A nanobody against a DUF4279 domain-containing protein

The starting design is a nanobody that sits across a helix, a loop and a strand of its target, a DUF4279 domain-containing protein from Pseudomonadota. All structures and binding outcomes here are predictions, with no experimental measurements behind them.

Target sequence: MGLINRCEASIRLFGDDLIPEEVCRLFGHFPSKAWMKGYQYTTSSGATVLRKTGAWILDADLSETGDFDGQISQLLAQIPIGTDVWLELGKRFEIDIYCGWFMHGSSEGVAISPQSLLMLGERNIALSVEIYASFNDE

Starting nanobody, numbered sequentially rather than by an antibody scheme: EVQLVESGGGLVQPGGSLTLSCAASGSLSSVDALAWYRQAPGKKRELVAGIFSDGSTKYMDSVKGRFTISRDNAKNSVYLQMNSLRAEDTAVYYCAAISLGPAYQIYWGQGTLVTVSS

A model of the two together, with the target as the first chain:
């Protein structure tokens, strides 16, 4: 079993009534990306982008060693609010830890520690994984 | 379009104090917060302190009680008072202006070096 050696992780909040400044004040941290529902802009190619819901997203440091447990720990430590506050937020917003796992071979894995799983579970934070297949199999 | 100019960095002994200043200019009406970040050699840039337009403040845990962020609206300036400095506070300090809505934007200054060494 090969080990994934590159992963990206983020904590994300989504919701129609999300106001980025309110989340920043509550979390004591600024996002990597954030927007309100209905934000619209035109790309350089002329396409119109419309944000269909609000979002607040904070990226962890990129891991080239597949340290997803470390990324979870980093994200939650940067937002030192109580588990009860996380549970209340989950009634208003969809909340997850997103992980992008970049494969370098045809078979790779990663272990997620019981501690990481408990930290997500007690906060009712979902884990969302997107796996990027390698174009250079073998 | 926001311009930020930091000043006040330098060499200081452990336990000493230093005040950083940042003058902001340009299109400030959309700025929701001003902040100080720092970047030590070989490390990622990290938030040190932020101050929102209503005057509320936030600090990283390692600087609470030692650093104070403040702003002077008449001068469009933000300050970081750093007391009880330690060797681990050595870094390039960056002023940042942050617009949070309707979409997030961050503007950076060029940075000012703080060295805590005997």
């Amino acid at each position: 079993m090969g080990l994934i050696n590159r992963c990206e992780a983020s904590i994300r909040l989504f919701g129609d009534d999300l106001i980025p400044e309110e989340v920043c004040r509550l979390f004591g941290h600024f996002p990597s990306k954030a927007w309100m529902k209905g934000y619209q802009y035109t790309t350089s190619s002329g396409a119109t982008v419309l944000r269909k819901t609000g979002a607040w997203i904070l990226d962890a440091d990129l891991s080239e060693t597949g340290d997803f447990d470390g990324q979870i720990s980093q994200l939650l430590a940067q937002i030192p609010i109580g588990t009860d506050v996380w549970l209340e937020l989950g009634k208003r917003f969809e909340i997850d830890i997103y992980c992008g796992w970049f494969m370098h071979g045809s078979s790779e894995g990663v272990a997620i520690s019981p501690q990481s799983l408990l930290m997500l579970g007690e906060r009712n934070i979902a884990l969302s994984v997107e796996i990027y297949a390698s174009f250079n199999d073998e | 379009e926001v311009q930020l100019v930091e000043s006040g960095g330098g060499l200081v002994q452990p336990g000493g104090s230093l005040t950083l200043s940042c003058a902001a200019s340009g299109s400030l009406s959309s700025v929701d917060a001003l902040a100080w970040y720092r970047q030590a050699p070989g490390k990622k840039r990290e938030l040190v302190a932020g101050i929102f337009s209503d005057g509320s403040t936030k600090y990283m845990d390692s600087v609470k009680g030692r650093f104070t962020i403040s702003r002077d609206n008449a001068k469009n300036s933000v300050y970081l008072q750093m007391n009880s400095l330690r060797a681990e506070d050595t870094a390039v300090y960056y002023c940042a202006a942050i617009s949070l809505g309707p979409a997030y934007q961050i503007y950076w200054g060029q940075g000012t070096l703080v060295t805590v060494s005997s």

The binder's Ala33, Leu47, Phe52 and Ile98 gather around Phe30 in the target loop. CDR2 faces the target helix, where Glu21 and Arg25 offer opposite charges. CDR3 follows the target strand, making backbone hydrogen bonds to its Ala34 and Met36, while framework Lys44 rests against target Asp61.

The first step makes two replacements in the binder, Asp54→Asn in CDR2 and Ala103→Leu in CDR3. The aspartate forms a salt bridge with target Arg25, and the alanine lies against target Trp35 and Tyr39. The predicted effect is strongly negative. No reliable binding arrangement emerges, so the cost of the lost charge cannot be separated from that of the added bulk.

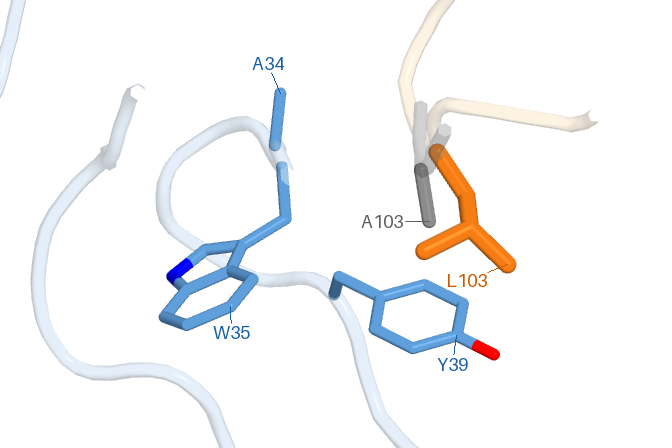
Ala103→Leu beside target Ala34, Trp35 and Tyr39, with the old side chain gray, the new one orange and target residues blue. Each close-up shows one of several predicted models, with close polar atoms joined by dashes; the text follows the consensus of the predictions, so the two can differ.

Step two pairs Asp32→Thr in CDR1 with Tyr104→Arg in CDR3. The aspartate sits near the like charge of target Glu21, while the tyrosine covers target Pro31 through Ala34 and hydrogen-bonds to the backbone at both ends. The variant scores far below the starting design and cannot be placed with confidence. Putting a positive charge near target Lys33, in place of a broad ring, may outweigh any relief of repulsion.

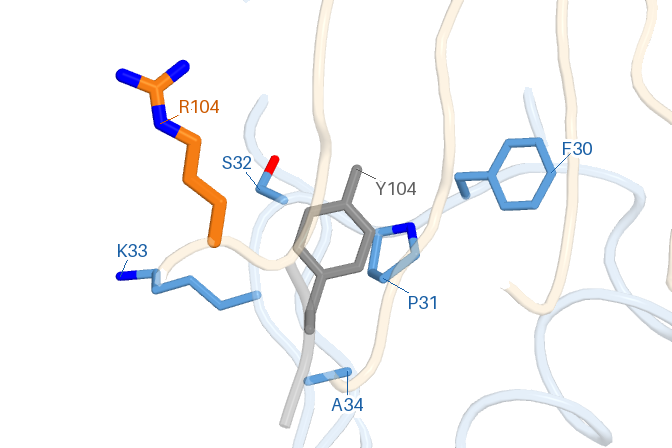
Tyr104→Arg, laid onto the earlier design's pose, with target Phe30 through Ala34.

Step three combines Phe52→Tyr in CDR2 with Ile98→Phe in CDR3. Both original residues touch target Phe30, and Phe52 also meets Glu21, Cys24 and Arg25 of the target helix. The pair is predicted to impair binding severely. The modelled complex is too uncertain to interpret, though enlarging two side chains around the same ring could crowd it.

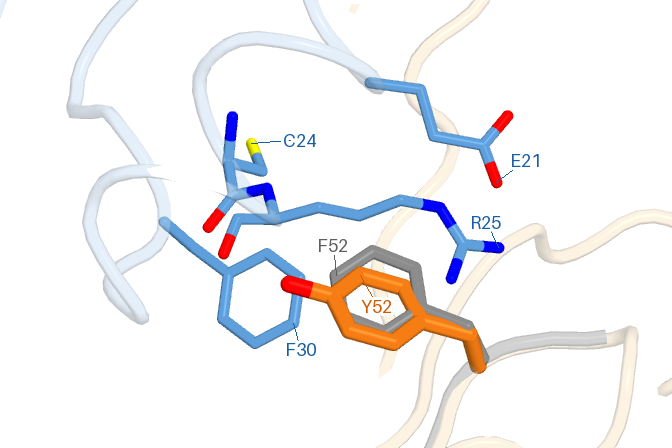
Phe52→Tyr with target Glu21, Cys24, Arg25 and Phe30.

Step four introduces Gly101→Lys at a CDR3 position that has no consistent contact with the target. This variant is predicted to bind much more tightly and becomes the best design so far. The lysine forms a salt bridge with target Glu21 and lies against target Met36. It probably helps in both ways, with its amino group complementing the acid and its hydrocarbon stem covering a nonpolar neighbour.

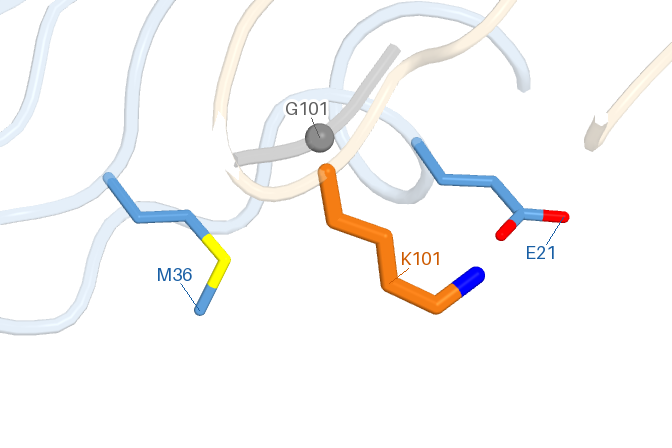
Gly101→Lys with target Glu21 and Met36.

With Lys101 in place, step five adds Val31→Phe in CDR1 and Gly55→Asp in CDR2. Neither original residue engages the target steadily. The predicted effect is positive, and both are carried forward. The contacts do not explain the gain: the new residues also make no lasting contact, and a salt bridge between binder Lys44 and target Asp61 is lost.

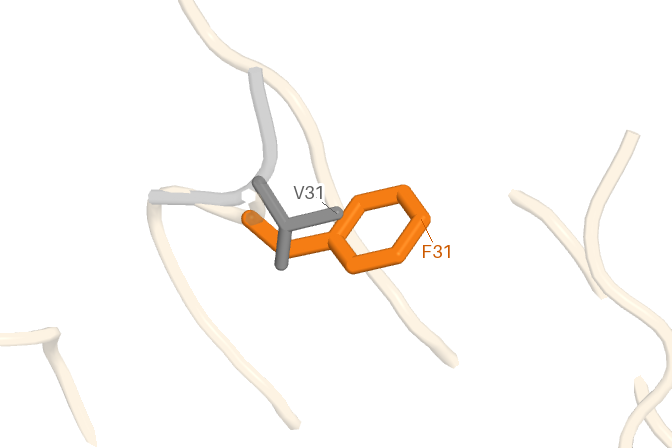
Val31→Phe, with no target residue near enough to be drawn.

Step six tries Ser56→Thr in CDR2 together with Ala103→Arg. The serine hydrogen-bonds to target Arg25, and the alanine touches target Trp35 and Tyr39. The pair is predicted to be tolerated without benefit and is not kept. Threonine preserves the hydrogen bond, while arginine retains both aromatic contacts and adds a hydrogen bond to Tyr39. There seems to be room for a long, flexible side chain at binder position 103.

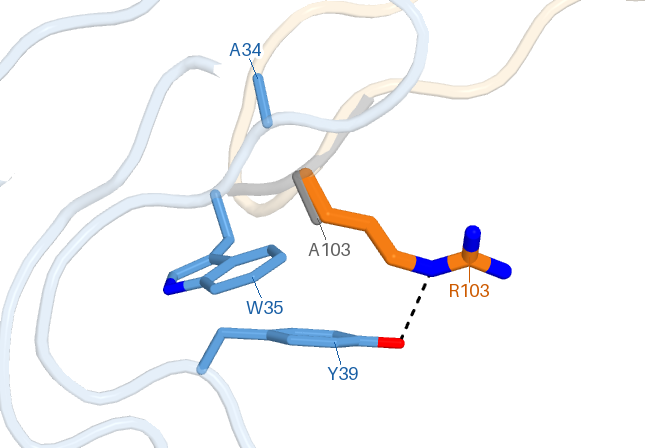
Ala103→Arg with target Ala34, Trp35 and Tyr39.

Step seven is Pro102→Met in CDR3, where the proline leans on target Tyr39 and shares a backbone hydrogen bond with target Met36. The variant scores below the best design so far. Methionine keeps both interactions and even adds packing against Met36, so the contacts alone give no reason. One possibility is that proline's ring helps hold the loop in shape.

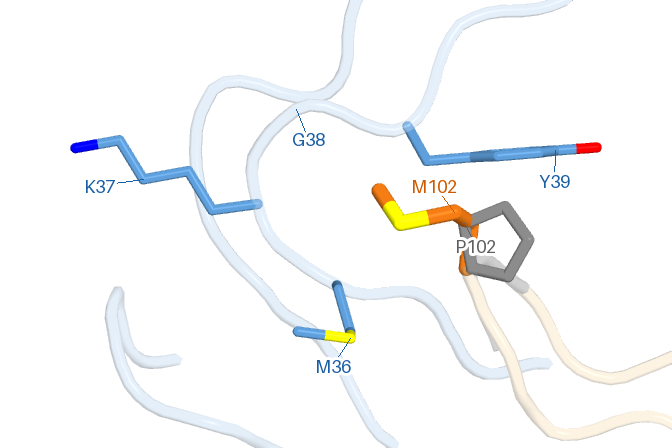
Pro102→Met with target Met36, Lys37, Gly38 and Tyr39.

Step eight joins Ala33→Tyr in CDR1 to Phe52→Ile. Both positions border target Phe30, and the phenylalanine also lies along the target helix. The combination is predicted to be very damaging. Tyr33 still touches Phe30, but Ile52 has no stable hold on the target. Binder Ser56 loses its hydrogen bond to target Arg25, and binder Lys44 parts from target Asp61. The shorter, branched isoleucine may fail to reach the helix, or the bulky tyrosine may push the surfaces apart.

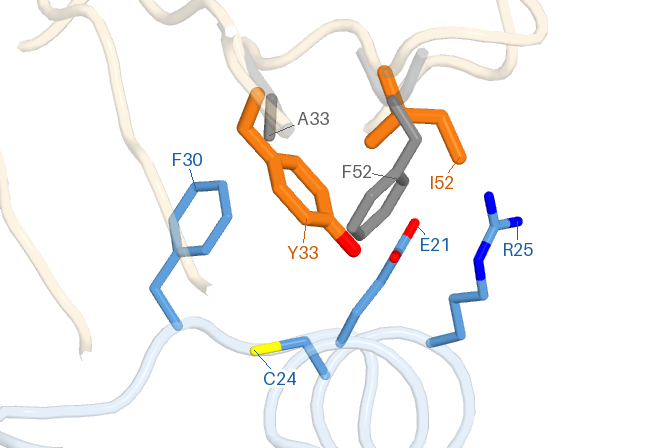
Phe52→Ile and Ala33→Tyr with target Glu21, Cys24, Arg25 and Phe30.

Step nine brings together Phe52→Tyr and Pro102→Met, changing the ring that spans the target's helix and Phe30, and the proline beside its Met36 and Tyr39. Predicted binding is about unchanged, and neither is retained. Tyr52 keeps target Glu21, Arg25 and Phe30 but not Cys24, while Met102 makes the same contacts as before. Since Met102 alone is unfavorable, tyrosine may compensate somewhat. This also casts suspicion on Ile98→Phe in step three, although the background there differs.

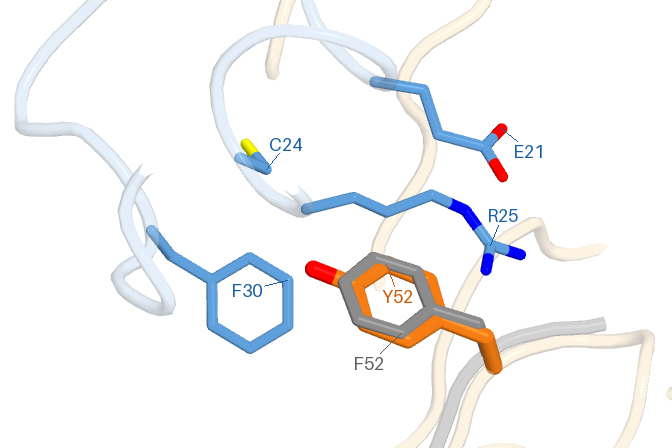
Phe52→Tyr among target Glu21, Cys24, Arg25 and Phe30.

Step ten makes the single replacement Phe52→Met, removing the ring that touches target Glu21, Cys24, Arg25 and Phe30. It scores about level with the best design so far, which stays in place. Methionine holds all of these partners except Cys24, and binder Leu100 loses a contact with target Pro20. An aromatic ring thus appears dispensable if a flexible nonpolar chain can cover similar ground.

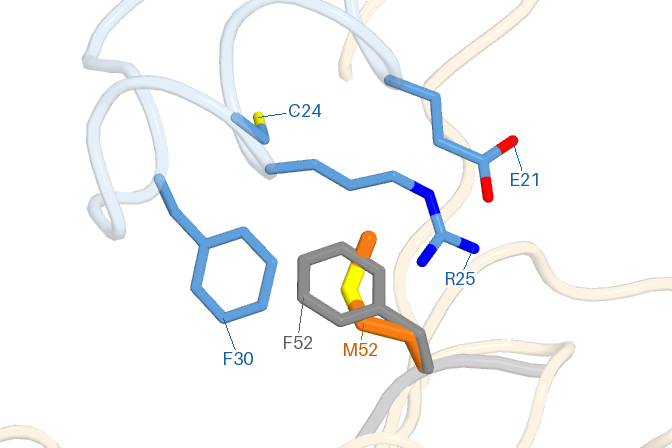
Phe52→Met with target Glu21, Cys24, Arg25 and Phe30.

Step eleven couples Phe52→Ile with Tyr104→Leu. The phenylalanine links the target's helix to its Phe30, and the tyrosine lies along target Pro31 through Ala34. The variant is predicted to bind far more weakly. Leu104 keeps the backbone bond to Ala34 and the packing on that stretch, apart from Ser32, whereas Ile52 touches only target Arg25. Binder Ser56 again loses its bond to that arginine. New contacts, from binder Ser53 to target Glu21 and from binder Leu100 to target Pro31, apparently do not compensate. Poor packing at position 52 is the likelier cause.

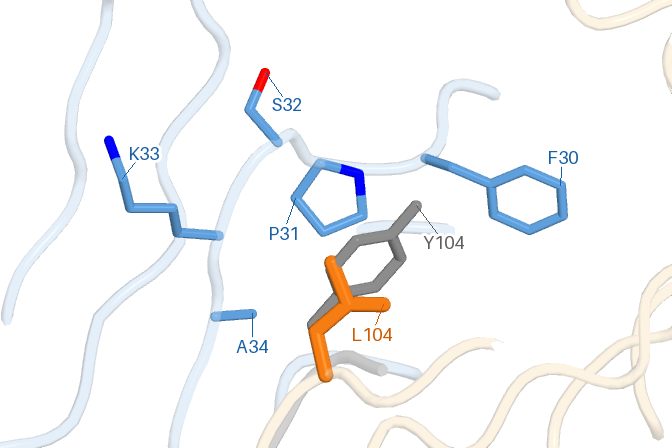
Tyr104→Leu with target Phe30 through Ala34.

Step twelve changes CDR2 through Ser56→Glu and Lys58→Asn. The serine is hydrogen-bonded to target Arg25, and the lysine rests on target Gly28. Together they are predicted to improve binding, and both join the best design so far. Glu56 forms a salt bridge with Arg25 alongside that of binder Asp54, while Asn58 maintains the Gly28 contact. Adding an acid and removing a base may both suit the arginine's positive charge, so neither can take sole credit.

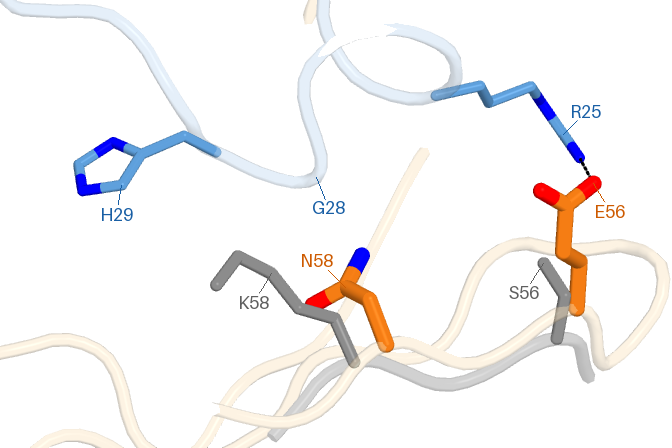
Lys58→Asn and Ser56→Glu with target Arg25, Gly28 and His29.

Step thirteen tests Ala35→Leu in CDR1 with Pro102→Trp. The alanine only grazes target Phe30, and the proline meets target Met36 and Tyr39. The predicted effect is large and negative. Leu35 now presses against Phe30, and Trp102 keeps the backbone bond while touching target Gly38 and Tyr39. Binder Lys44 gains a salt bridge to target Asp61, but binder Phe52, Asn58 and Tyr104 lose contact with target Cys24, Gly28 and Lys33, respectively. Such scattered losses suggest that the added bulk shifts how the nanobody sits.

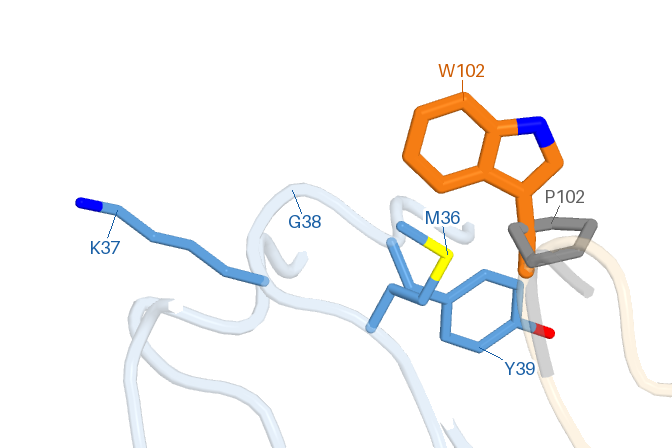
Pro102→Trp with target Met36 through Tyr39.

Step fourteen pairs Ala35→Ser, at the fringe of target Phe30, with Phe52→Ile, where the ring contacts both Phe30 and the target helix. The variant scores far below the best design so far, and no dependable complex is modelled. A polar hydroxyl may be unwelcome beside Phe30. However, Ile52 has now fared badly with three different partners, which implicates it without isolating it.

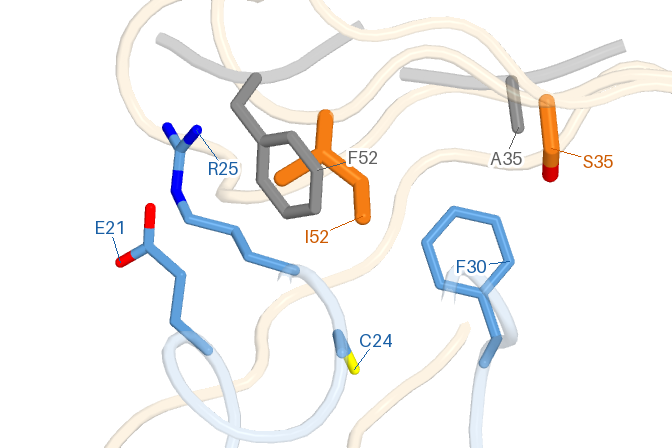
Phe52→Ile and Ala35→Ser with target Glu21, Cys24, Arg25 and Phe30.

Step fifteen is Ala103→Val, enlarging the side chain that faces target Trp35 and Tyr39. The predicted effect is neutral, so alanine stays. Valine touches the same rings, which suggests that a methyl group already supplies most of the useful packing.

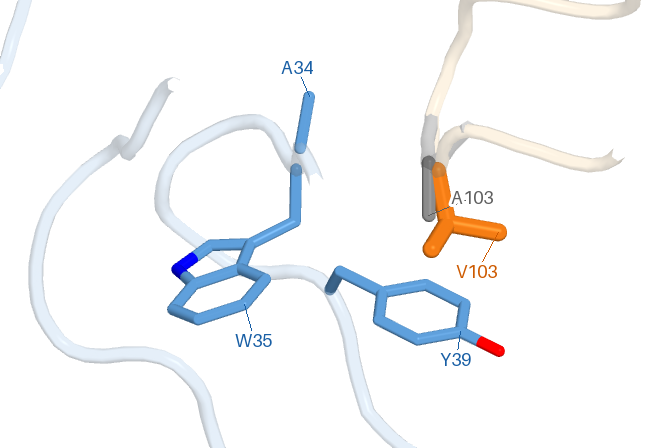
Ala103→Val with target Ala34, Trp35 and Tyr39.

Step sixteen combines Pro102→Phe and Tyr104→Leu. The original residues make the backbone bonds to target Met36 and Ala34, with side chains against target Tyr39 and Pro31 through Ala34. The pair is predicted to be tolerated, with no gain, and is set aside. Both backbone bonds and the packing persist, although the tyrosine's hydrogen bond to Pro31 disappears. Recognition here probably rests more on backbone pairing and nonpolar cover than on one particular side chain.

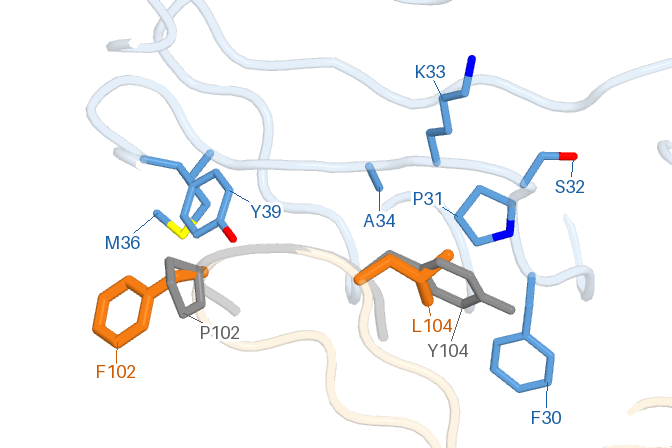
Tyr104→Leu and Pro102→Phe with target Phe30 through Ala34, Met36 and Tyr39.

Step seventeen makes Ser53→Trp in CDR2 and Leu100→His in CDR3. The serine just brushes target Arg25, while the leucine sits against target Pro20, Glu21 and Cys24. These replacements are predicted to impair binding greatly. Trp53 hydrogen-bonds to Glu21, and binder Asn58 to the backbone of target Gly28, but His100 loses Cys24. Further along CDR3, Pro102 gives up both its backbone bond to target Met36 and its contact with target Tyr39, and Ala103 leaves target Trp35. Either the bulky tryptophan or the more polar histidine may be displacing the loop.

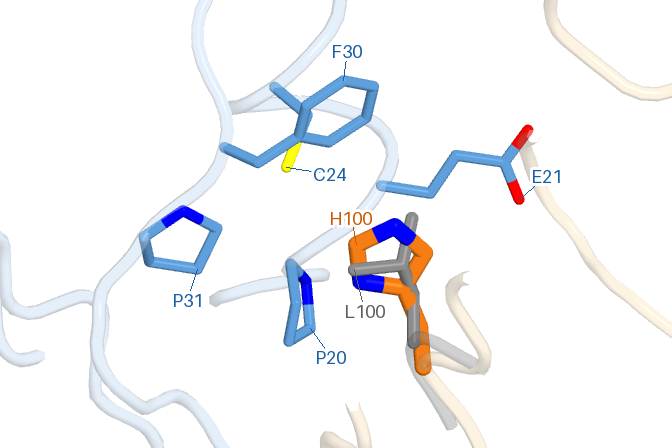
Leu100→His with target Pro20, Glu21, Cys24, Phe30 and Pro31.

The best design overall is that of step twelve, carrying Val31→Phe, Gly55→Asp, Ser56→Glu, Lys58→Asn and Gly101→Lys. It is predicted to bind far more tightly than the starting design, and its interface is modelled with confidence.

Final sequence: EVQLVESGGGLVQPGGSLTLSCAASGSLSSFDALAWYRQAPGKKRELVAGIFSDDETNYMDSVKGRFTISRDNAKNSVYLQMNSLRAEDTAVYYCAAISLKPAYQIYWGQGTLVTVSS

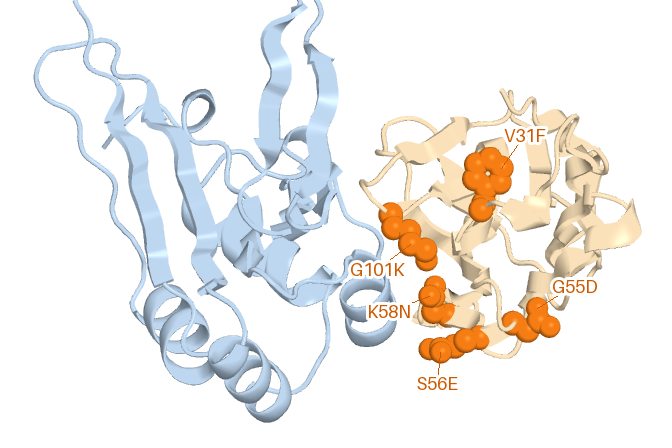
The whole final complex, with the target pale blue, the binder pale orange and the side chains that differ from the start as orange spheres.

For this target, the predictions favor a binder that complements both charges on the helix. Lysine at binder position 101, opposite target Glu21, gives the clearest individual gain. Acids at positions 54 and 56 suit target Arg25, with Glu56 favored in the company of a neutral Asn58. Phe31 and Asp55 are favored as a pair, for no evident structural reason.

Around target Phe30 and the adjoining helix, the predictions favor closely fitted nonpolar side chains: small ones at binder positions 33 and 35, aliphatic ones at 98 and 100, and phenylalanine, tyrosine or methionine at 52. Along the target strand, they favor intact backbone hydrogen bonds from binder positions 102 and 104, with proline a sound choice at the former and tyrosine or leucine at the latter. Alanine suffices at 103.

The predictions argue against isoleucine at binder position 52, extra bulk around target Phe30 and changes that pull CDR3 off the strand. Asparagine at 54 and arginine at 104 also call for caution, though all of these warnings rest on paired replacements.